# Reading a nanobody interface on a bacterial ATPase

A methionine lies between two arginines along one helix of the target, a bacterial ATPase, placing a greasy side chain amid positive charge. The binder is a nanobody, numbered sequentially along its chain.

Target sequence: MSHVIALMEKEAGLGYRLAGVDVRETPTPGEMGRQAMSLSRDPGVRLVILDEEIFRGLPEALQRTLEESRSPLYVPVPSLPLRKGAPRPEEYVARLIRRAVGYQIRIRR

Starting nanobody: EVQLVESGGGLVQAGESLRLSCAASGSKSFIFEMGWYRQPPGKQREGVAAISFDDSTNYAESVKGRFAISKANAKNTVYLQMNSLRPEDTAVYYCKVYTLRRDYWGQGTQVTVSS

Predicted structure:
């Protein structure tokens, strides 16, 4: 889905890619910050999923700025929710998106 | 609202140095990147140097090894040290500040390098 982008390491992105999410590799906070900035200016992007471990490496002020954004929504997620025994990637991603949208609607208004 | 105050331009001889500075004030938004662009006479504006929040830098090929960008985070100020100046470095130099929501530009400062 071109309006949902995931920013994370290559391996962490495999499940998202299988679920049809466009994944951009951002192995460092610097690269994640640059991609998040670029995506903020892209009117086609509605949701940006961020690897929480890398996100926490951003300056706190930038973390807050991204968390306050409404278009696109930036949603940090746990770094390693996979592996063995985990739900299928598309199921996990779908639940994550629903929760993020529901949370944003109730809290951000 | 970000206000940009540029300084340091002027007229110098080829081979000399100048240091430009640009102070950003009034910003409550996170400053992602600060940098310098220049517009030579009769030409398009071009990027010169930029420094990001993570201290990574980027330079135009034509200034690598001669120009150095740096910043003072406590003052939200960016500096451009311009060494070994050449007549082709003559341009109006503009400070640019990137935030999440918009870019801010300085008014420009003239740098003139004579032979």
């Amino acid at each position: 889905m071109s309006h949902v982008i995931a920013l994370m390491e290559k391996e962490a992105g495999l499940g998202y890619r299988l679920a049809g999410v466009d994944v951009r590799e951002t192995p460092t906070p610097g690269e994640m910050g640059r991609q998040a900035m670029s995506l903020s200016r892209d009117p086609g992007v509605r949701l940006v999923i961020l690897d929480e471990e890398i996100f926490r490496g951003l300056p706190e002020a930038l973390q807050r700025t991204l968390e306050e954004s409404r278009s696109p929504l930036y949603v940090p997620v746990p770094s390693l929710p996979l592996r063995k025994g985990a739900p299928r990637p598309e199921e996990y991603v779908a639940r994550l998106i629903r929760r993020a949208v529901g949370y944003q609607i109730r809290i951000r208004r | 609202e970000v206000q940009l105050v540029e300084s340091g331009g002027g007229l110098v001889q080829a081979g000399e140095s100048l240091r430009l500075s640009c102070a950003a004030s009034g910003s409550k938004s996170f400053i992602f990147e600060m940098g310098w662009y220049r517009q030579p006479p009769g030409k398009q504006r071009e990027g010169v140097a930029a420094i990001s929040f993570d201290d990574s830098t980027n330079y135009a090929e034509s200034v690598k090894g001669r120009f150095a960008i740096s910043k003072a985070n406590a003052k939200n100020t960016v500096y451009l040290q311009m060494n070994s100046l050449r007549p082709e470095d003559t341009a109006v130099y503009y400070c640019k500040v990137y935030t999440l929501r918009r870019d801010y530009w300085g008014q420009g400062t003239q740098v003139t390098v004579s032979s």

The methionine is the target's M37, and the arginines are R34 and R41. The site also includes the loop holding L58 and P59 and a second helix bearing A61, L62, T65 and L66.

All structures and changes in binding described here come from computation, not experiment. Each design applies replacements to the baseline, the best design up to that point, and is compared with it.

## S56A and D103G

The nanobody's S56, in CDR2, grazes the target's R34, while D103, in CDR3, forms a salt bridge with R41. What happens when they become alanine and glycine?

Predicted binding is weaker, so the baseline stays. The complex cannot be modelled reliably. Losing the salt bridge is a plausible cause, but the two replacements cannot be judged separately.

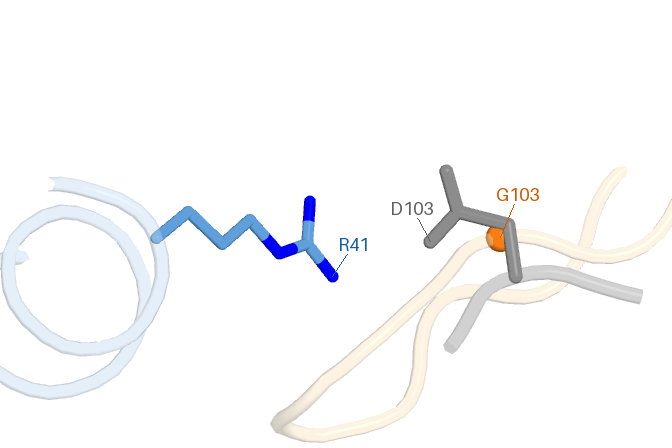
D103G beside the target's R41, with the old side chain in gray, the new one in orange and target residues in blue. The close-ups each come from a single predicted structure, whose polar contacts are dashed; the discussion ignores those that don't recur across predictions.

## D54N

D54, in CDR2, pairs with the target's R34 through a salt bridge. Can asparagine, similar in shape but uncharged, stand in?

The replacement is predicted to destabilize the complex and is dropped. No dependable pose emerges, which suggests that the negative charge helps position this loop.

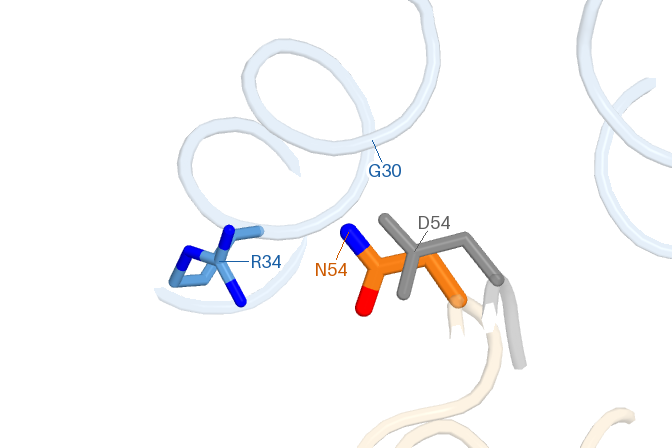
D54N near the target's G30 and R34.

## T99E

T99, in CDR3, makes a backbone hydrogen bond to the target's R41. What does a glutamate do so near that arginine?

Predicted binding is about the same, and the baseline stands. E99 has no lasting target contact. The nanobody's E33 gains a salt bridge to R41, but its K96 also nears that like charge. Its F53 trades the target's G30 and P59 for R34, and L100 loses its hydrogen bond to S40. Gains and losses may cancel.

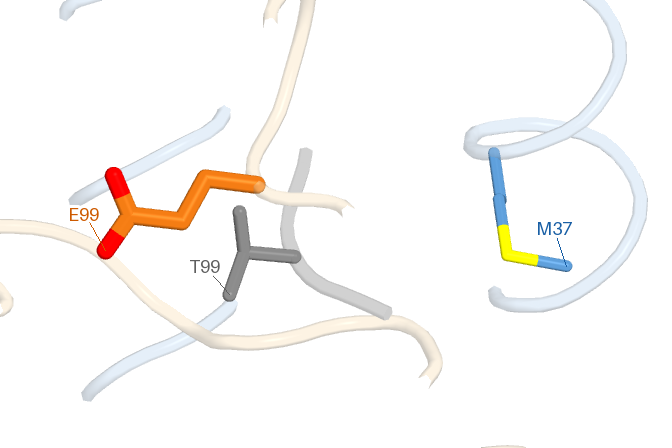
T99E with the target's M37.

## F30L

F30, in CDR1, rests against the target's P59, A61 and L62. Is leucine enough for this nonpolar patch?

The predicted effect is strongly negative, and F30 stays. With no reliable pose to inspect, one can only infer that the patch needs the broad phenyl ring.

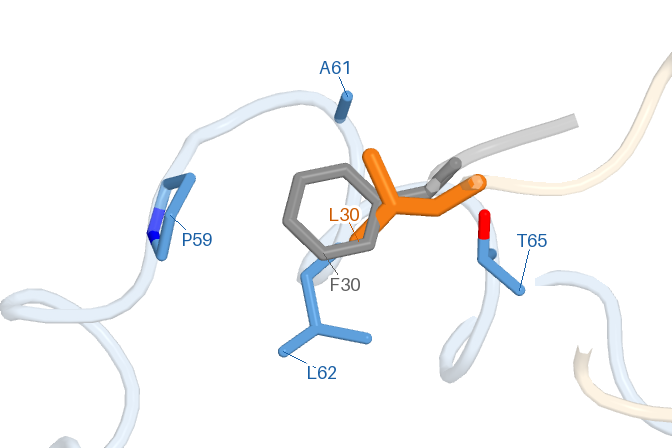
F30L by the target's P59, A61, L62 and T65.

## S52W and R101H

S52, in CDR2, has no lasting target contact, and R101, in CDR3, only brushes the target's R41. How do tryptophan and histidine fare in their places?

The pair is predicted to boost binding and becomes the baseline. W52 lies against the target's R34 and M37, and H101 makes a backbone hydrogen bond to R41. An indole suits both methionine and arginine, while histidine removes a positive charge near R41. Either could account for the gain.

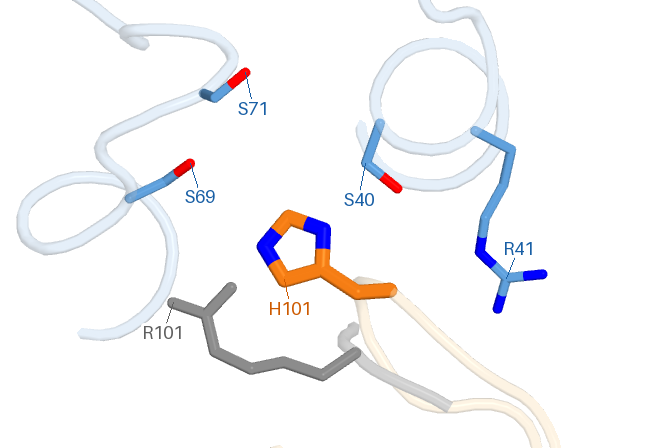
R101H among the target's S40, R41, S69 and S71.

## T99E again

In this baseline, T99 still has its backbone hydrogen bond to the target's R41. How does glutamate behave now?

Here it is predicted to diminish binding, so threonine remains. E99 keeps the same bond, and the contacts do not explain the decline. The effect of this replacement seems to depend on the surrounding sequence.

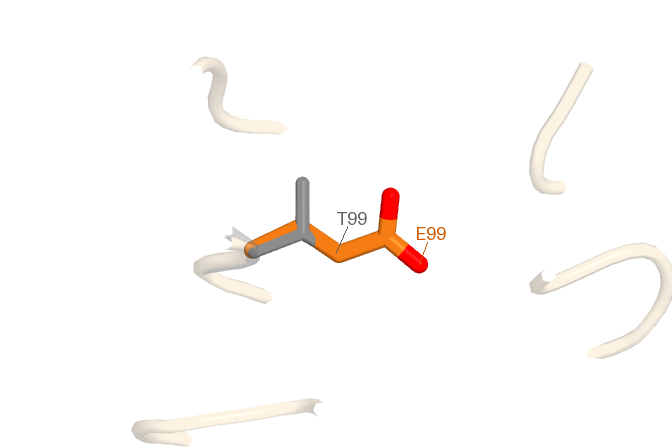
T99E, with no target residue close enough to be drawn.

## H101D

The nanobody's H101 makes a backbone hydrogen bond to the target's R41. What follows from putting an acid there?

Predicted binding is weaker, and histidine is retained. D101 loses the bond and only skims R41, forming no salt bridge. An opposite charge probably needs the right geometry to be useful.

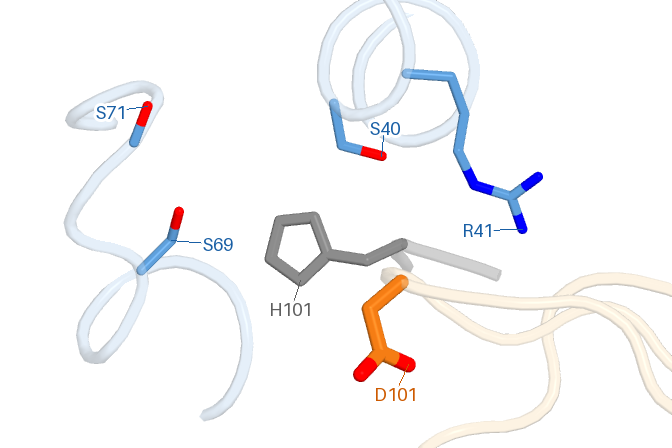
H101D near the target's S40, R41, S69 and S71.

## F53W

F53, in CDR2, nestles among the target's G30, G33, L58, P59 and L62. What does a larger ring do here?

Tryptophan is predicted to destabilize the complex and is not kept. W53 reaches the target's P29 but leaves G33 and L62, and the nanobody's D54 loses contact with the target's G30. The indole may be too large for the hollow that the glycines leave.

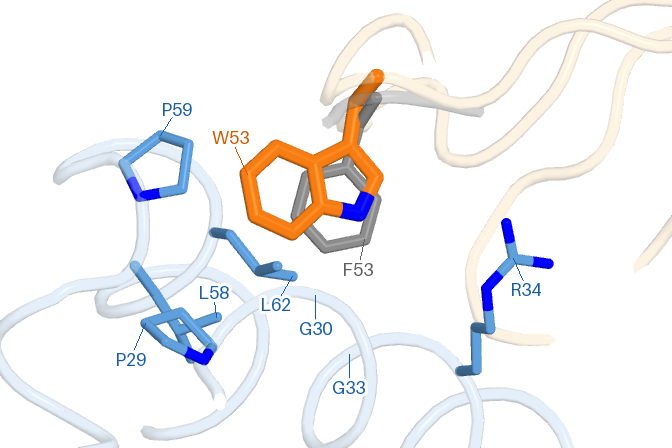
F53W amid the target's P29, G30, G33, L58, P59 and L62.

## F53P

The same F53 spans the gap from the target's G30 and G33 to L58, P59 and L62. How does compact, rigid proline compare?

It is predicted to diminish binding sharply, leaving the baseline unchanged. The pose becomes uncertain. Proline probably leaves the hollow empty and may also distort CDR2.

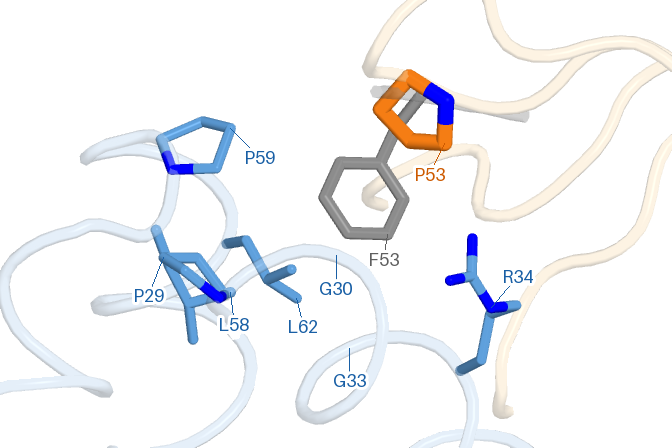
F53P laid onto the earlier design's pose, near the target's G30, G33, L58, P59 and L62.

## L100F

L100, in CDR3, makes backbone hydrogen bonds to the target's S40 and R41 and leans on S40, T65 and L66. What if it becomes phenylalanine?

Predicted binding is much weaker, so leucine stays. F100 keeps those contacts and adds the target's S69 and Y74. However, the nanobody's F30 parts from T65, and F32 from the target's G33. The extra bulk may lever CDR1 away, so that local gains cost fit elsewhere.

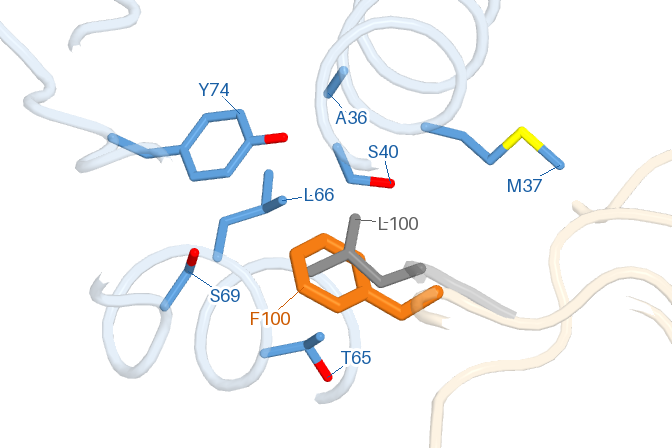
L100F among the target's S40, T65, L66, S69 and Y74.

## Y98W

Y98, in CDR3, sits against the target's M37. Does it matter which aromatic ring meets the methionine?

The predicted effect is essentially neutral, and tyrosine remains. W98 also covers M37, so either ring seems adequate. The salt bridge from the nanobody's D54 to R34 disappears without an evident net cost.

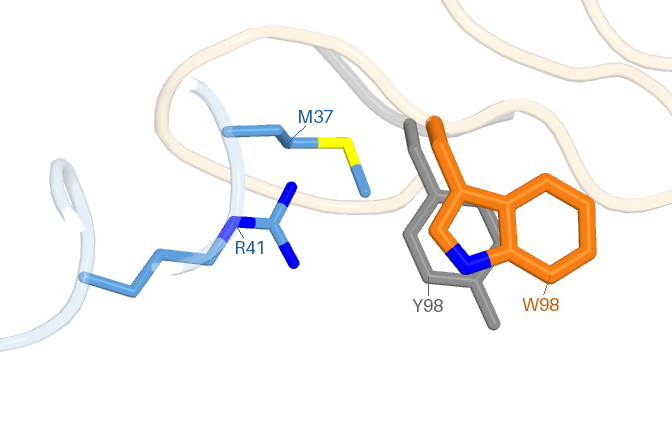
Y98W beside the target's M37 and R41.

## F30L again

The nanobody's F30 now touches the target's T65 as well as P59, A61 and L62. Can leucine serve in this setting?

The replacement is predicted to destabilize the complex severely and is discarded. Once more the pose is unreliable. W52 and H101 apparently cannot make up for the missing ring.

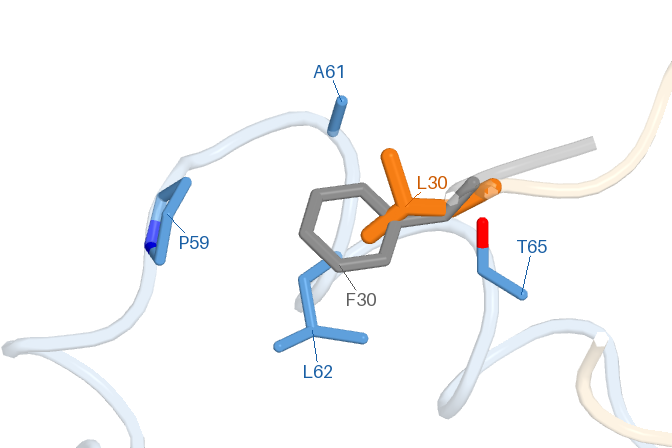
F30L against the target's P59, A61, L62 and T65.

## S56V

In the current baseline, the nanobody's S56 forms a hydrogen bond with the target's R34. What happens when valine replaces it?

The predicted effect is positive, and V56 joins the baseline. Valine only grazes R34, and H101 loses its backbone bond to R41, so the contacts offer little explanation. An exposed hydrogen bond may be worth little against water, and branched valine might steady the loop.

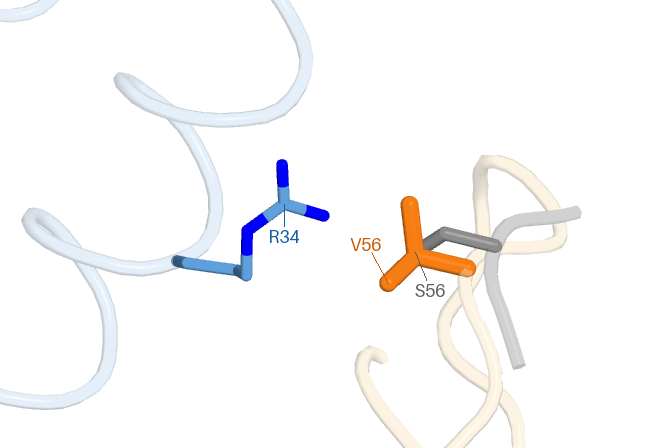
S56V next to the target's R34.

## S29T

S29, in CDR1, makes no persistent contact with the target. What does an extra methyl group change?

Predicted binding hardly moves, and serine is retained. T29 also stays clear of the target, which probably explains the indifference.

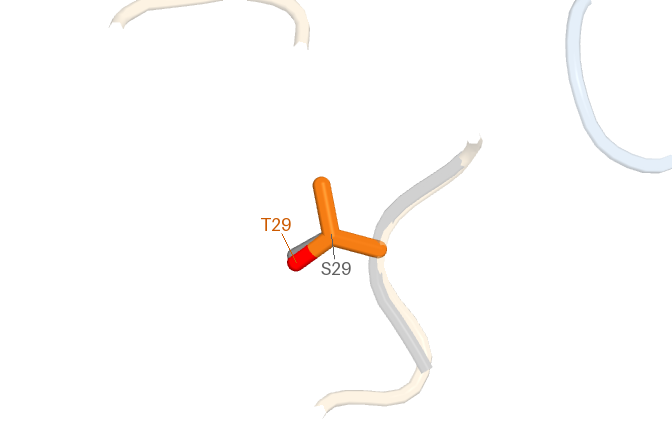
S29T, with no target residue near enough to be shown.

## F32L

F32, in CDR1, presses against the target's G33, M37 and L62. How does leucine do at this phenylalanine position?

It is predicted to stabilize the complex and is carried forward. L32 meets the same residues, while the nanobody's V56 now settles against R34. The smaller side chain may let the surfaces close more snugly.

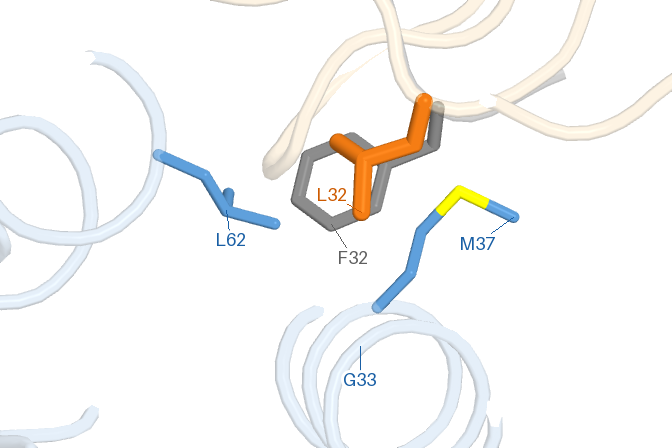
F32L with the target's G33, M37 and L62.

## S29T and T99E

The nanobody's S29 remains out of steady contact, and T99 makes its backbone bond to the target's R41. What do threonine and glutamate do together?

The combination leaves predicted binding about level and is not adopted. T29 brushes the target's T65, F30 gains a backbone hydrogen bond to T65, and E99 keeps the bond to R41. Once again, glutamate forms no salt bridge of its own.

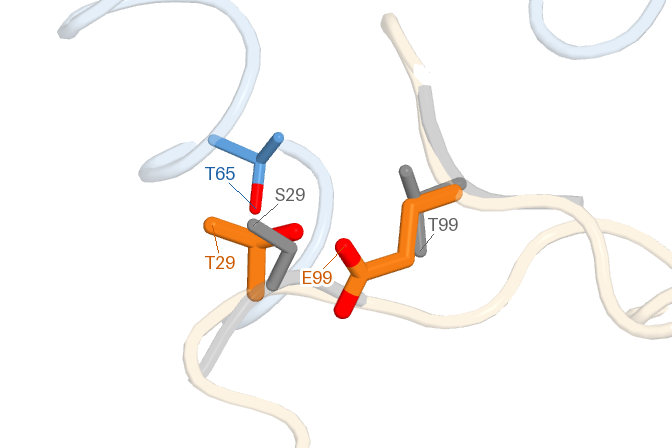
T99E and S29T, with the target's T65.

## F53M

The nanobody's F53 still contacts the target's G30, G33, L58, P59 and L62. Can flexible methionine fill the same space?

Predicted binding is far weaker, and the baseline holds. M53 retains only L62. The nanobody's W52 gains contacts with the target's G30 backbone and G33, but V56 leaves R34. L100 picks up A36 while losing T65 and its bond to S40. Such widespread shifts suggest that the phenyl ring sets the seating of the whole nanobody.

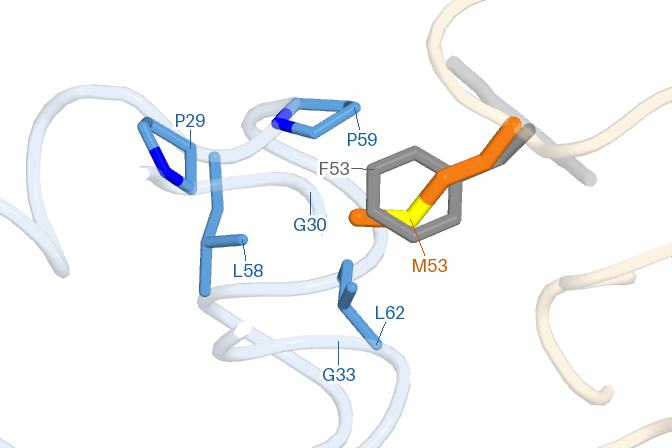
F53M among the target's G30, G33, L58, P59 and L62.

## H101T and R102W

In CDR3, H101 now lightly touches the target's S40, R41, S69, S71 and P72, and R102 skims R41. What comes of threonine and tryptophan here?

The predicted effect is negligible, so neither is kept. T101 grazes S40 and R41, and W102 makes a backbone hydrogen bond to R41. The nanobody's L100 gains A36 but loses Y74 and its bond to S40, while V56 leaves R34. These changes may offset one another.

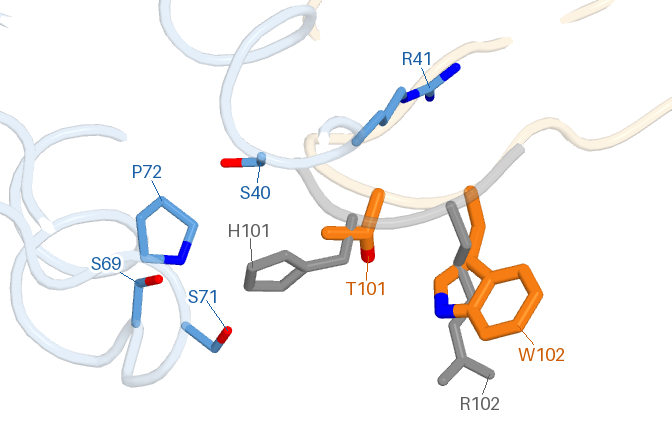
H101T and R102W near the target's S40, R41, S69, S71 and P72.

## F30E and D103Y

The nanobody's F30 covers the target's P59, A61 and L62, and D103 forms its salt bridge with R41. What if the ring becomes an acid and the acid a ring?

Together they are predicted to diminish binding greatly and are dropped. No trustworthy pose results. A charge on a nonpolar patch and a lost salt bridge could both contribute, in unknown shares.

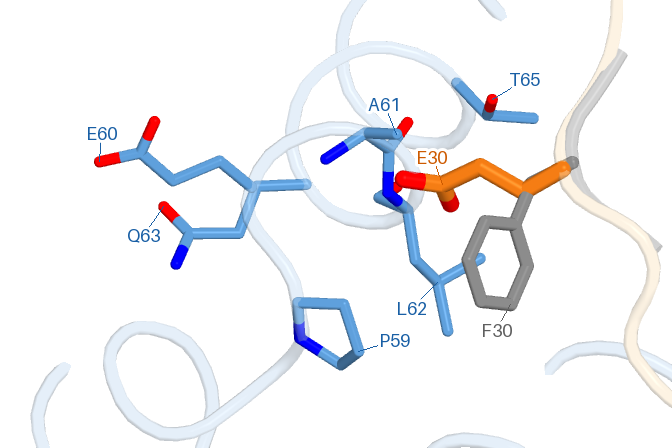
F30E laid onto the earlier design's pose, near the target's P59, E60, A61, L62 and T65.

## The resulting nanobody

The best design carries F32L, S52W, S56V and R101H. Its predicted binding is much stronger than that of the starting nanobody, and its interface is modelled with confidence.

Final sequence: EVQLVESGGGLVQAGESLRLSCAASGSKSFILEMGWYRQPPGKQREGVAAIWFDDVTNYAESVKGRFAISKANAKNTVYLQMNSLRPEDTAVYYCKVYTLHRDYWGQGTQVTVSS

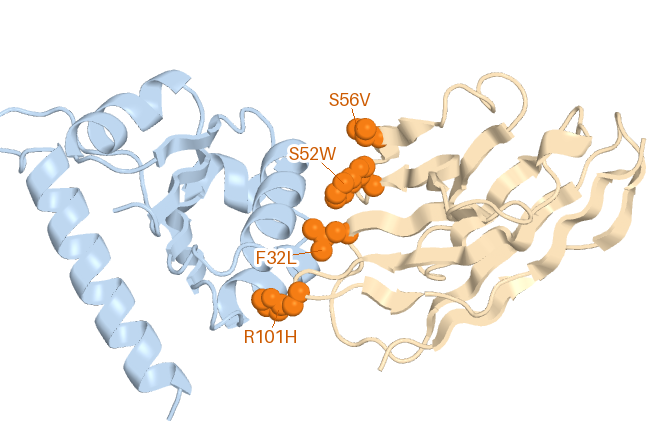
The final complex, with the target in pale blue, the nanobody in pale orange and side chains that differ from the start as orange spheres.

## What this target wants

The predictions favor closely fitted nonpolar side chains. The nanobody needs phenylalanine at position 30, over the target's P59, A61 and L62, and at position 53, between the target's G30, G33 and the L58 to L62 stretch. Leucine is preferred to phenylalanine at position 32, beside M37, and at position 100, against T65 and L66.

Around the target's R34 and M37, the models favor valine at nanobody position 56 and accept either tyrosine or tryptophan at 98. W52 fits here too, although its predicted benefit cannot be separated from that of H101.

The target's arginines supply the main polar contacts. The predictions support keeping the nanobody's D54 opposite R34, along with the CDR3 backbone bonds to S40 and R41. D103 also looks worth keeping opposite R41, though it is never replaced alone.

The predictions argue against giving up the phenyl ring at nanobody position 30 or 53, enlarging L100, or adding acids at 99 or 101 merely because R41 is near. On this surface, fit appears to matter more than the number of contacts.